Researcher: The target is a cyanobacterial-group protein annotated as an antibiotic biosynthesis monooxygenase, and the binder is a nanobody.

Target sequence: MSSSNGKPLCLIVKVKAVPGKELELKEVLTRMIEPTRQEPGCIAYQLYANEKSDTFFFYELWETAAHLDAHGKTEHYQRLVKERVGLVADGGENTRLEEVLV

Starting nanobody: QVQLVESGGGLVQSGDSLRLSCTASGRISRLLLVGWYRQAPGKRRELVADIFDDGSTDYADSVKGRFTISRDNTKDTVYLQMNSLKPEDTAVYYCNAAKRYSVPDYWGKGTQVTVSS

Backbone model:
């Protein structure tokens, strides 16, 4: 399912570390990068940290909603979901974005 | 935002059965993975069982053959059937869930299970 106007789906995913688990969380999240970039329809997949390195942000760009749905079924995504238990604090979010056109 | 509410905990005797329920405030069909975790005093929170939206399951070795996880999308509920309970099963049991498209997961507040000898 493509986006309503033919544009890629754009997401910012914010993930906060449990205090004292920042390095572990960073390692778990970093392992997502290479396999996700190999997925069909992955246009961009980048991981950032804030200056304190306690909060992480994925910038994601997907060709269609169906590609994003398939991402959630991958072996590496299922591994992430299991490995992140106990590492992720409250206060994260997932934000769907629309490009502002000029 | 998904809210998870656990129920079914209590005080039981060794050998008894309990059934825990985890009910989601949204449609459970949107949840990729739902799992039961437990934490006993002085111990780390550990996986008990989980179930993916395709029905595949995983269990901790300590509960295999005694516990069964199941999913009822019509009731937006995941169950943990706990048979042949032992004192070492005493813990707070937590429901955890992740959506298909989200990295952040959701936790319930937990339900106490106490198994006396």
């Amino acid at each position: 399912m493509s986006s309503s106007n033919g544009k890629p789906l754009c997401l910012i995913v914010k993930v906060k570390a449990v205090p004292g688990k920042e390095l572990e969380l960073k390692e778990v999240l970093t392992r997502m990068i290479e396999p996700t970039r190999q997925e069909p329809g992955c246009i961009a997949y980048q991981l950032y940290a804030n200056e304190k390195s306690d909060t992480f942000f994925f910038y994601e760009l997907w060709e269609t909603a169906a590609h994003l749905d398939a991402h959630g079924k991958t072996e590496h995504y299922q591994r992430l979901v299991k490995e992140r238990v106990g590492l992720v604090a409250d206060g994260g979010e997932n934000t769907r974005l629309e490009e502002v056109l000029v | 935002q998904v809210q998870l509410v656990e129920s079914g905990g209590g005080l039981v005797q060794s050998g008894d059965s309990l059934r825990l329920s985890c009910t989601a405030s949204g449609r459970i069909s949107r949840l990729l993975l739902v799992g039961w975790y437990r934490q006993a005093p002085g111990k780390r929170r550990e996986l008990v069982a989980d179930i993916f939206d395709d029905g595949s399951t995983d269990y901790a070795d300590s509960v295999k053959g005694r516990f069964t996880i199941s999913r009822d999308n019509t009731k937006d509920t995941v169950y943990l059937q706990m048979n042949s309970l032992k004192p070492e099963d005493t813990a707070v049991y937590y429901c955890n869930a992740a959506k298909r498209y989200s990295v952040p997961d959701y936790w319930g507040k937990g339900t106490q299970v106490t198994v006396s000898s």

Where is the site?

Modeller: It centres on the target's helical stretch from L68 to R84, the loop that follows, and strand residues around V13 and N94. Numbering is sequential along each chain, with no antibody scheme. Every structure and outcome here is computed, and none is measured. Each round alters the parent sequence, meaning the best design so far.

Researcher: What's the likely effect of Y to M at position 101, in CDR3?

Modeller: Likely a gain in binding, so M101 enters the parent sequence. The tyrosine rests against target L68, with a backbone hydrogen bond to N94. Methionine keeps that bond, lies against H71 and Y77 instead, and adds a backbone bond to Y77. A flexible, nonpolar side chain may settle more easily against this helical surface.

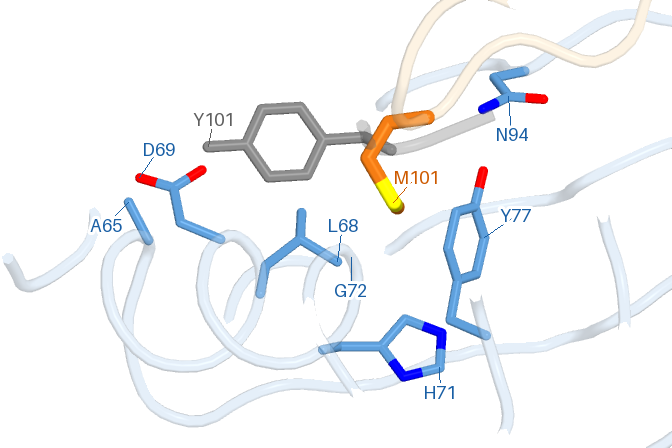
Y to M at position 101 near target L68, H71, Y77 and N94, with the old side chain gray, the new one orange and target residues blue. Here and below, any dashes link polar atoms that lie close in one sampled model; the text counts only contacts that most of the models share.

Researcher: How does A to K at position 98, also in CDR3, look for binding?

Modeller: Very poor; predicted binding deteriorates sharply. The alanine only grazes target V81, and the lysine variant has no reliable placement. A long, positive side chain may be hard to fit so near the target's K82 and R84.

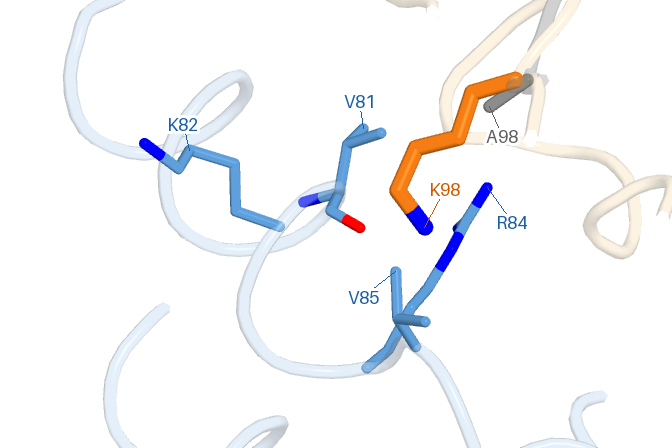
A to K at position 98, laid onto the parent's pose near target V81, K82, R84 and V85.

Researcher: Quick sanity check on D to S at position 50, in CDR2: gain, loss, or wash?

Modeller: A large predicted loss. The aspartate forms a salt bridge with target K82, and with serine the binding position becomes uncertain. Serine is shorter and uncharged, which suggests that the charge pair helps anchor the nanobody.

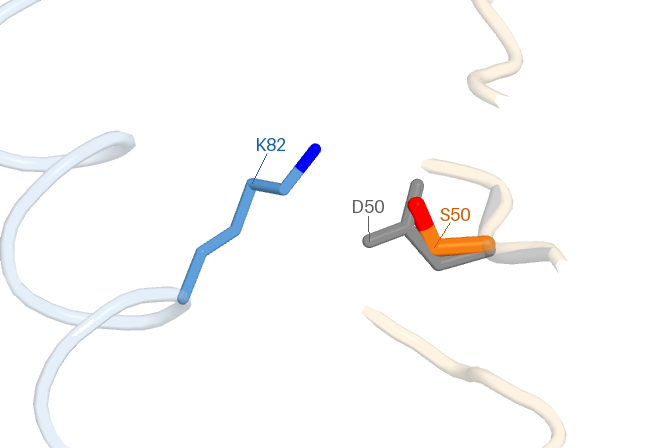
D to S at position 50, laid onto the parent's pose beside target K82.

Researcher: Is N to D at position 96 with R to G at position 100, both in CDR3, an upgrade?

Modeller: No, a major downgrade in the predictions. In the parent, N96 just brushes target V85, while R100 lies against K73 and hydrogen-bonds to the backbone of G72. The variant yields no dependable complex. Glycine removes a side chain and loosens the loop, and aspartate adds charge beside a nonpolar residue; either could be responsible.

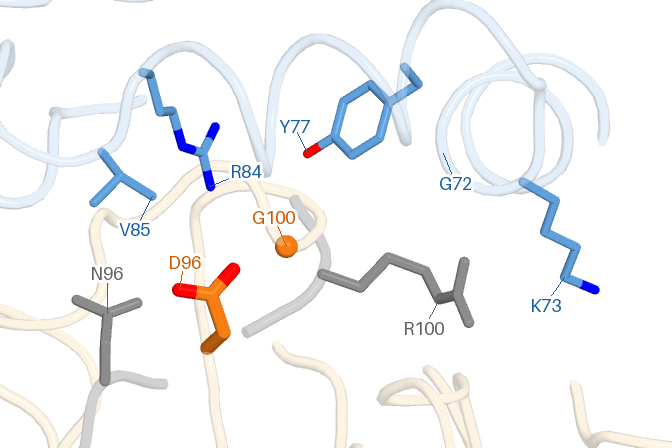
R to G at position 100 and N to D at position 96, with target G72, K73 and V85.

Researcher: Could you help me understand how S to K at position 102, in CDR3, affects recognition of the target?

Modeller: Predicted recognition suffers badly. The serine has a backbone hydrogen bond to target R84. Lysine loses it and lies against V13, E93 and N94 on the strands. Its length, or its positive charge near R84, may push the loop out of a better arrangement.

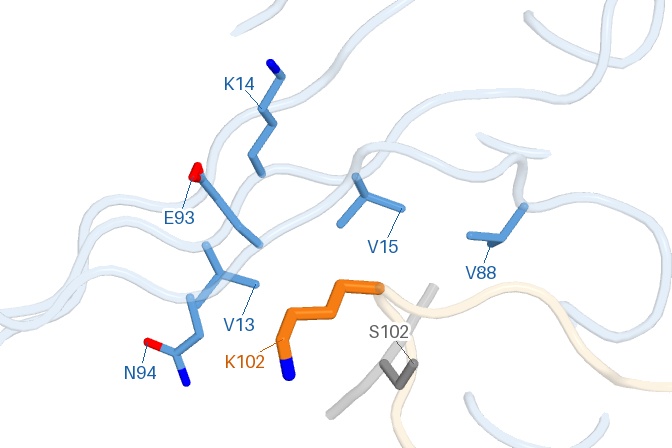
S to K at position 102, with the old binder laid onto the new pose near target V13, E93 and N94.

Researcher: Does R to Y at position 100 alone retain, exceed, or fall short of the parent's binding?

Modeller: It is predicted to fall far short. No trustworthy arrangement replaces the arginine's contacts with target G72 and K73. A rigid ring probably cannot imitate arginine's flexible reach to a backbone carbonyl. This also makes the glycine in round 4 a plausible cause of that loss.

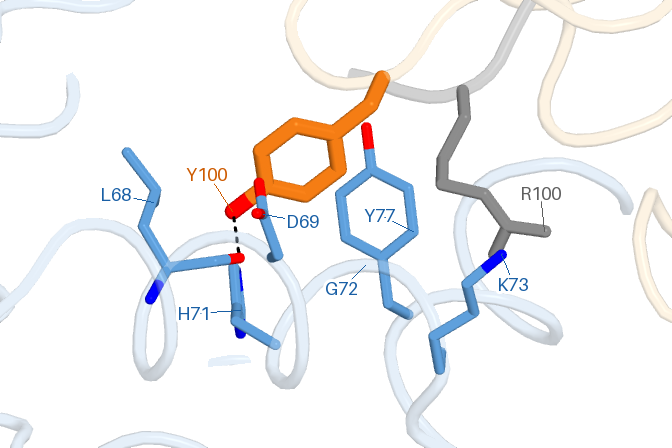
R to Y at position 100, near target G72, K73 and Y77.

Researcher: What's the likely effect of F to L at position 52 with D to W at position 58, around CDR2?

Modeller: Likely a loss in binding. F52 covers target Q78 and K82, and D58 forms a salt bridge with K82. In the variant the nanobody shifts: L52 meets K82 and V85, and W58 meets V85 and G86. Binder L32, L33 and Y37 pick up contacts with Q78, V85 and G91 respectively, but D50 also loses its bridge to K82. The new packing apparently cannot repay the lost charge pairing, though the replacements aren't separated.

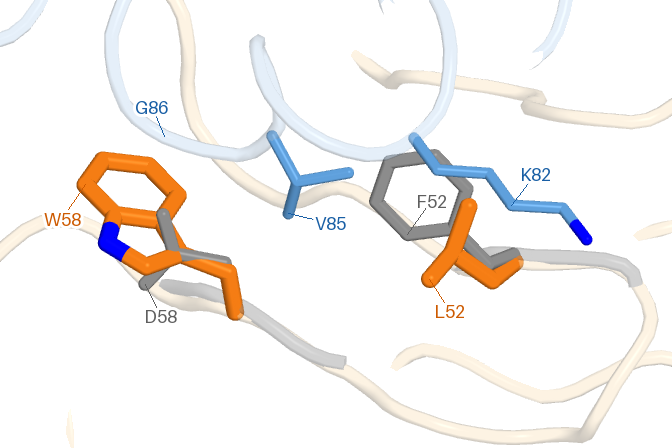
F to L at position 52 and D to W at position 58, with the old binder laid onto the new pose near target K82, V85 and G86.

Researcher: How does N to Q at position 96 with V to L at position 103, in CDR3, look?

Modeller: Poor; predicted binding deteriorates. Glutamine makes fuller contact with target V85 than asparagine does. Leucine keeps the valine's backbone hydrogen bond to R84 and reaches the nonpolar V13, V15 and L80. Those changes look helpful, so the contacts don't explain the result.

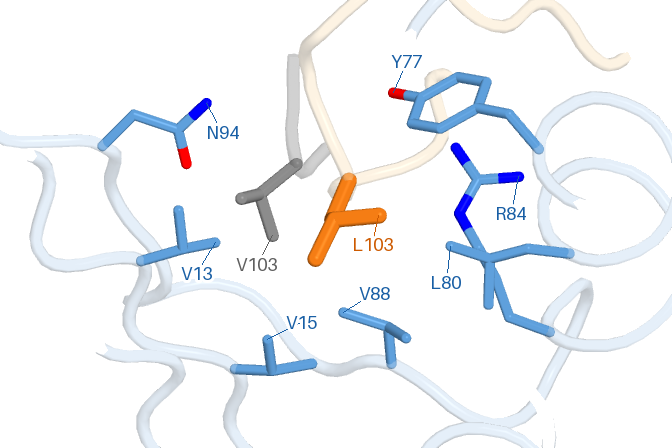
V to L at position 103, with target V13, V15, L80 and R84.

Researcher: F to Y at position 52 with N to D at position 96: gain, loss, or wash?

Modeller: A heavy loss, as computed. The parent's F52 lies against target Q78 and K82, and N96 skims V85, but the variant cannot be placed with confidence. The added hydroxyl may crowd the helix, or the new charge may be poorly accommodated. D96 also appears in round 4, but never alone, so it remains only a suspect.

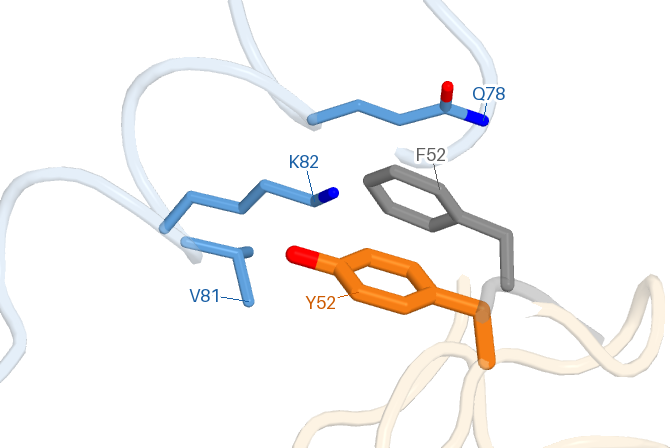
F to Y at position 52, beside target Q78, V81 and K82.

Researcher: Is L to D at position 33, in CDR1, with D to E at position 58 an upgrade?

Modeller: No, a steep predicted downgrade. L33 nestles against target V81 and K82, and D58 pairs with the charge of K82; the variant has no convincing binding position. Putting aspartate against valine is chemically the harsher change, but the longer glutamate could also upset the salt bridge.

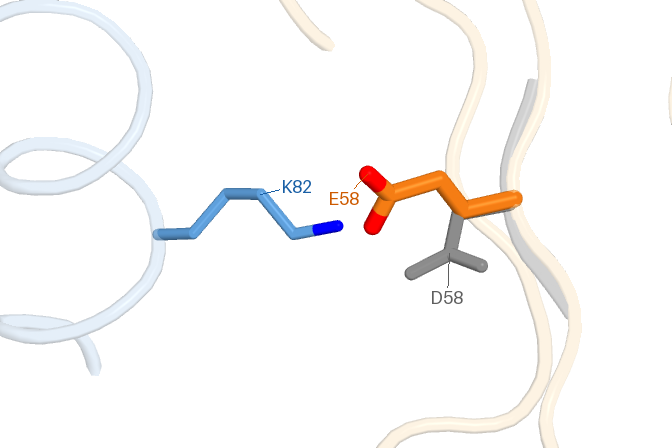
D to E at position 58, laid onto the parent's pose beside target K82.

Researcher: How is recognition affected by M to F at position 101 with P to R at position 104, in CDR3?

Modeller: Predicted recognition improves, and both are carried forward. Phenylalanine keeps methionine's backbone bonds to target Y77 and N94 and its contact with Y77, while exchanging H71 for L68 and G72. The proline has no lasting target contact, whereas arginine forms a salt bridge with D90. Either the broad nonpolar ring or the new charge pair could supply the gain.

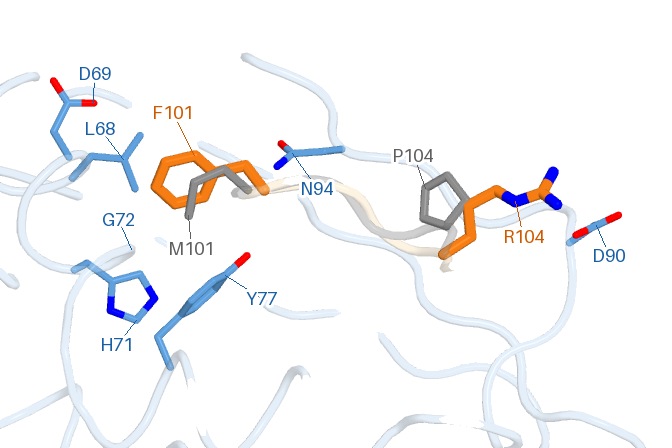
M to F at position 101 and P to R at position 104, with target L68, G72, Y77, D90 and N94.

Researcher: Does D to S at position 54, in CDR2, with D to Q at position 105, in CDR3, retain, exceed, or fall short of the parent's binding?

Modeller: It exceeds it in the predictions and becomes the parent sequence. Position 54 has no persistent target contact either way. D105 grazes target V85 and G86, and Q105 similarly grazes R84, V85 and V88. Binder R100 gains contact with Y77, while R104 loses its bridge to D90. These contacts offer no clear explanation, though that bridge appears dispensable.

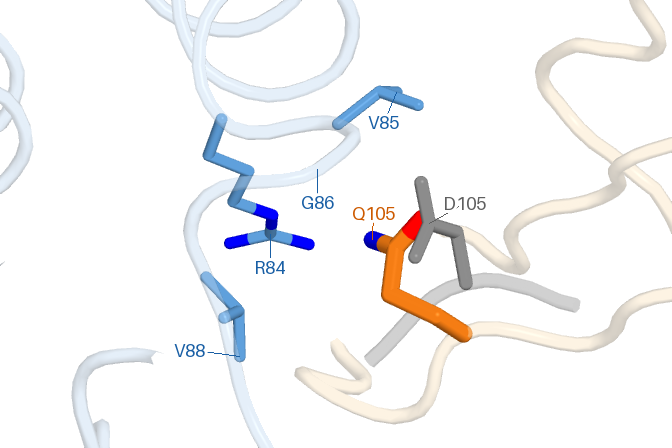
D to Q at position 105, near target R84, V85, G86 and V88.

Researcher: What's the likely effect of S to D at position 102?

Modeller: Likely a gain in binding, and D102 stays. Like serine, it makes a backbone hydrogen bond to target R84. Binder V103 gains a backbone bond to N94, and R100 leaves Y77. Given the lysine result, a short, negative side chain may suit the surroundings of R84, although no salt bridge appears.

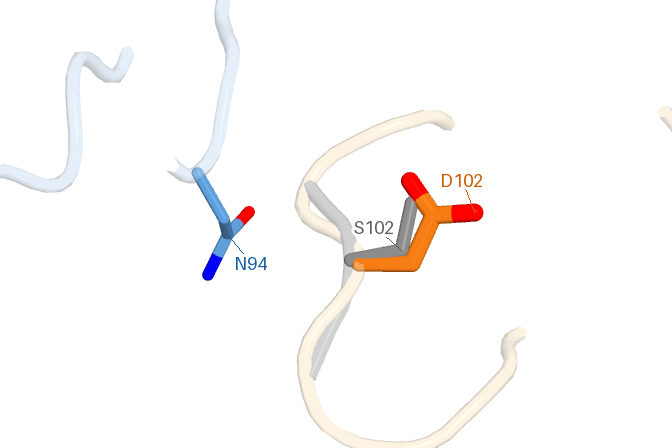
S to D at position 102, shown with target N94.

Researcher: How does L to F at position 32, in CDR1, with Q to E at position 105 look?

Modeller: Poor; modelled binding weakens. Phenylalanine touches the same target residues as leucine: Y77, Q78 and V81. Glutamate turns glutamine's glancing contacts into packing against V85 and a hydrogen bond to the G86 backbone. Binder R44 is also no longer near the like charge of K21. However, V103 loses its backbone bond to N94, which may outweigh those benefits.

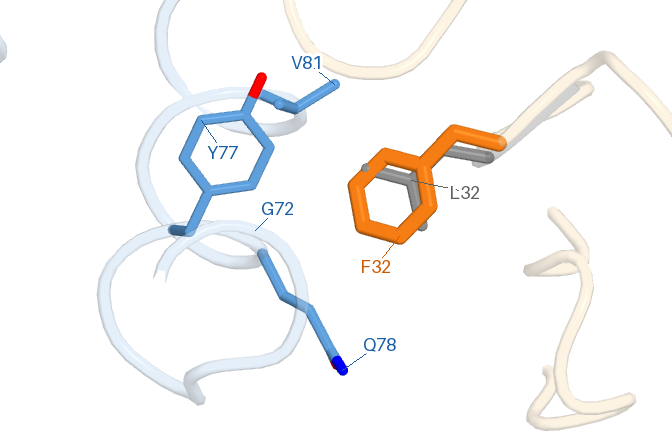
L to F at position 32, beside target Y77, Q78 and V81.

Researcher: F to D at position 101: gain, loss, or wash?

Modeller: A large computed loss. The ring spreads across target L68, D69, G72 and Y77. Aspartate keeps the backbone bond to Y77 but none of that packing, and brings negative charge near D69. This position seems to need nonpolar bulk.

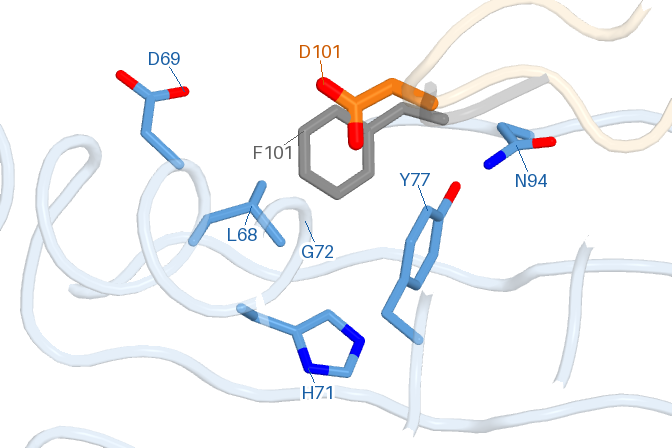
F to D at position 101, with target L68, D69, G72 and Y77.

Researcher: Is V to W at position 103 with Q to D at position 105 an upgrade?

Modeller: No, more of a sidegrade in predicted binding, so the parent sequence stands. Valine touches target G92 and E93, with a backbone bond to N94. Tryptophan reaches V13, V15, L29, L80, R84, V88 and G92, and hydrogen-bonds to N94 and, through backbone, R84. Where glutamine only skims the surface, aspartate forms a salt bridge with R84, meets V85 and bonds to the G86 backbone. Binder R104 gains a backbone bond to R84, and R44 is clear of K21. The contacts leave the lack of gain unexplained.

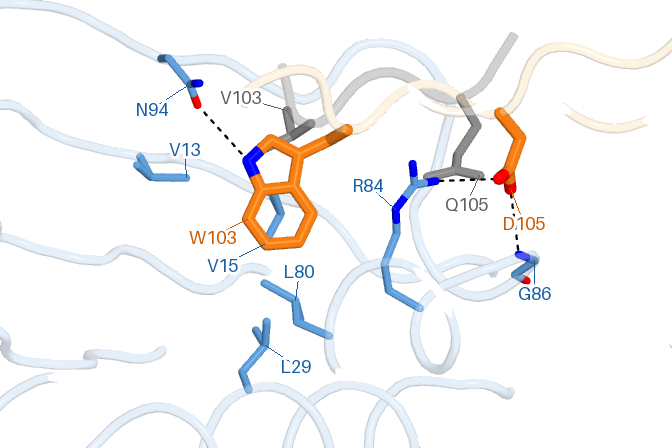
V to W at position 103 and Q to D at position 105, with target V13, V15, L29, L80, R84, G86 and N94.

Researcher: How is recognition affected by F to S at position 52 with Q to F at position 105?

Modeller: Predicted recognition suffers severely. F52 rests against target Q78, which serine scarcely reaches. F105 makes firmer contact than glutamine, covering V81, R84 and V85, but binder V103 loses its backbone bond to N94. The missing ring at 52 or a disturbed CDR3 could each contribute.

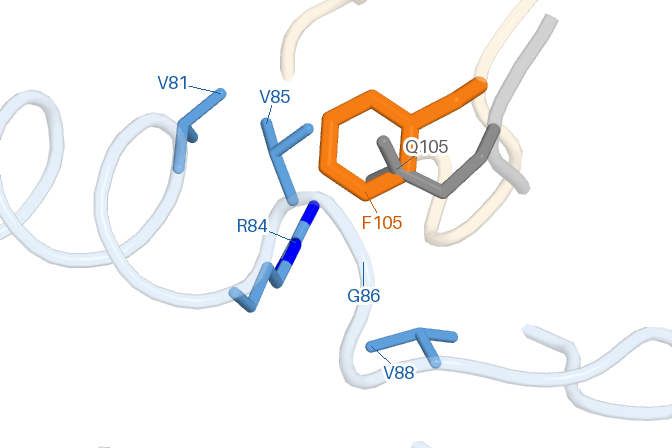
Q to F at position 105, near target V81, R84 and V85.

Researcher: Which design is best overall?

Modeller: The one from round 13, with S54, F101, D102, R104 and Q105. It is predicted to bind far better than the start, with a confidently modelled interface.

Its sequence: QVQLVESGGGLVQSGDSLRLSCTASGRISRLLLVGWYRQAPGKRRELVADIFDSGSTDYADSVKGRFTISRDNTKDTVYLQMNSLKPEDTAVYYCNAAKRFDVRQYWGKGTQVTVSS

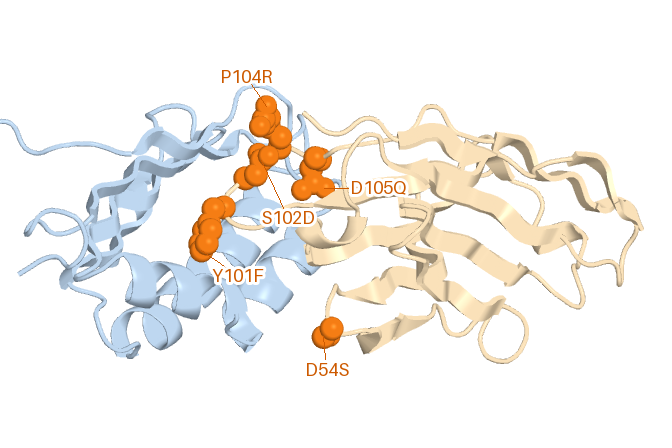
The final complex, with the target pale blue, the binder pale orange and side chains that differ from the start as orange spheres.

Researcher: What does this target want from a binder?

Modeller: The predictions favor acidic partners for target K82, supplied by binder D50 and D58, with the clearest evidence for D50. They favor nonpolar cover along the helix: binder L32, L33 and F52 around Y77 to K82, and framework Y37 and W107 against V85. The replacements at 32, 33, 52 and 58 all come paired, so their individual weight is uncertain.

In CDR3, they favor arginine at 100 reaching the target's G72 backbone, a sizeable nonpolar residue at 101 against Y77, and aspartate at 102 near R84. Valine suffices at 103, where variants that lose its backbone bond to N94 without another bond there fare worse.

They disfavor lysine at 98 or 102, serine at 50, tyrosine at 100 and aspartate at 101. Extra contacts alone are a poor guide, since the designs with larger side chains at 103 touch more of the target without any predicted gain.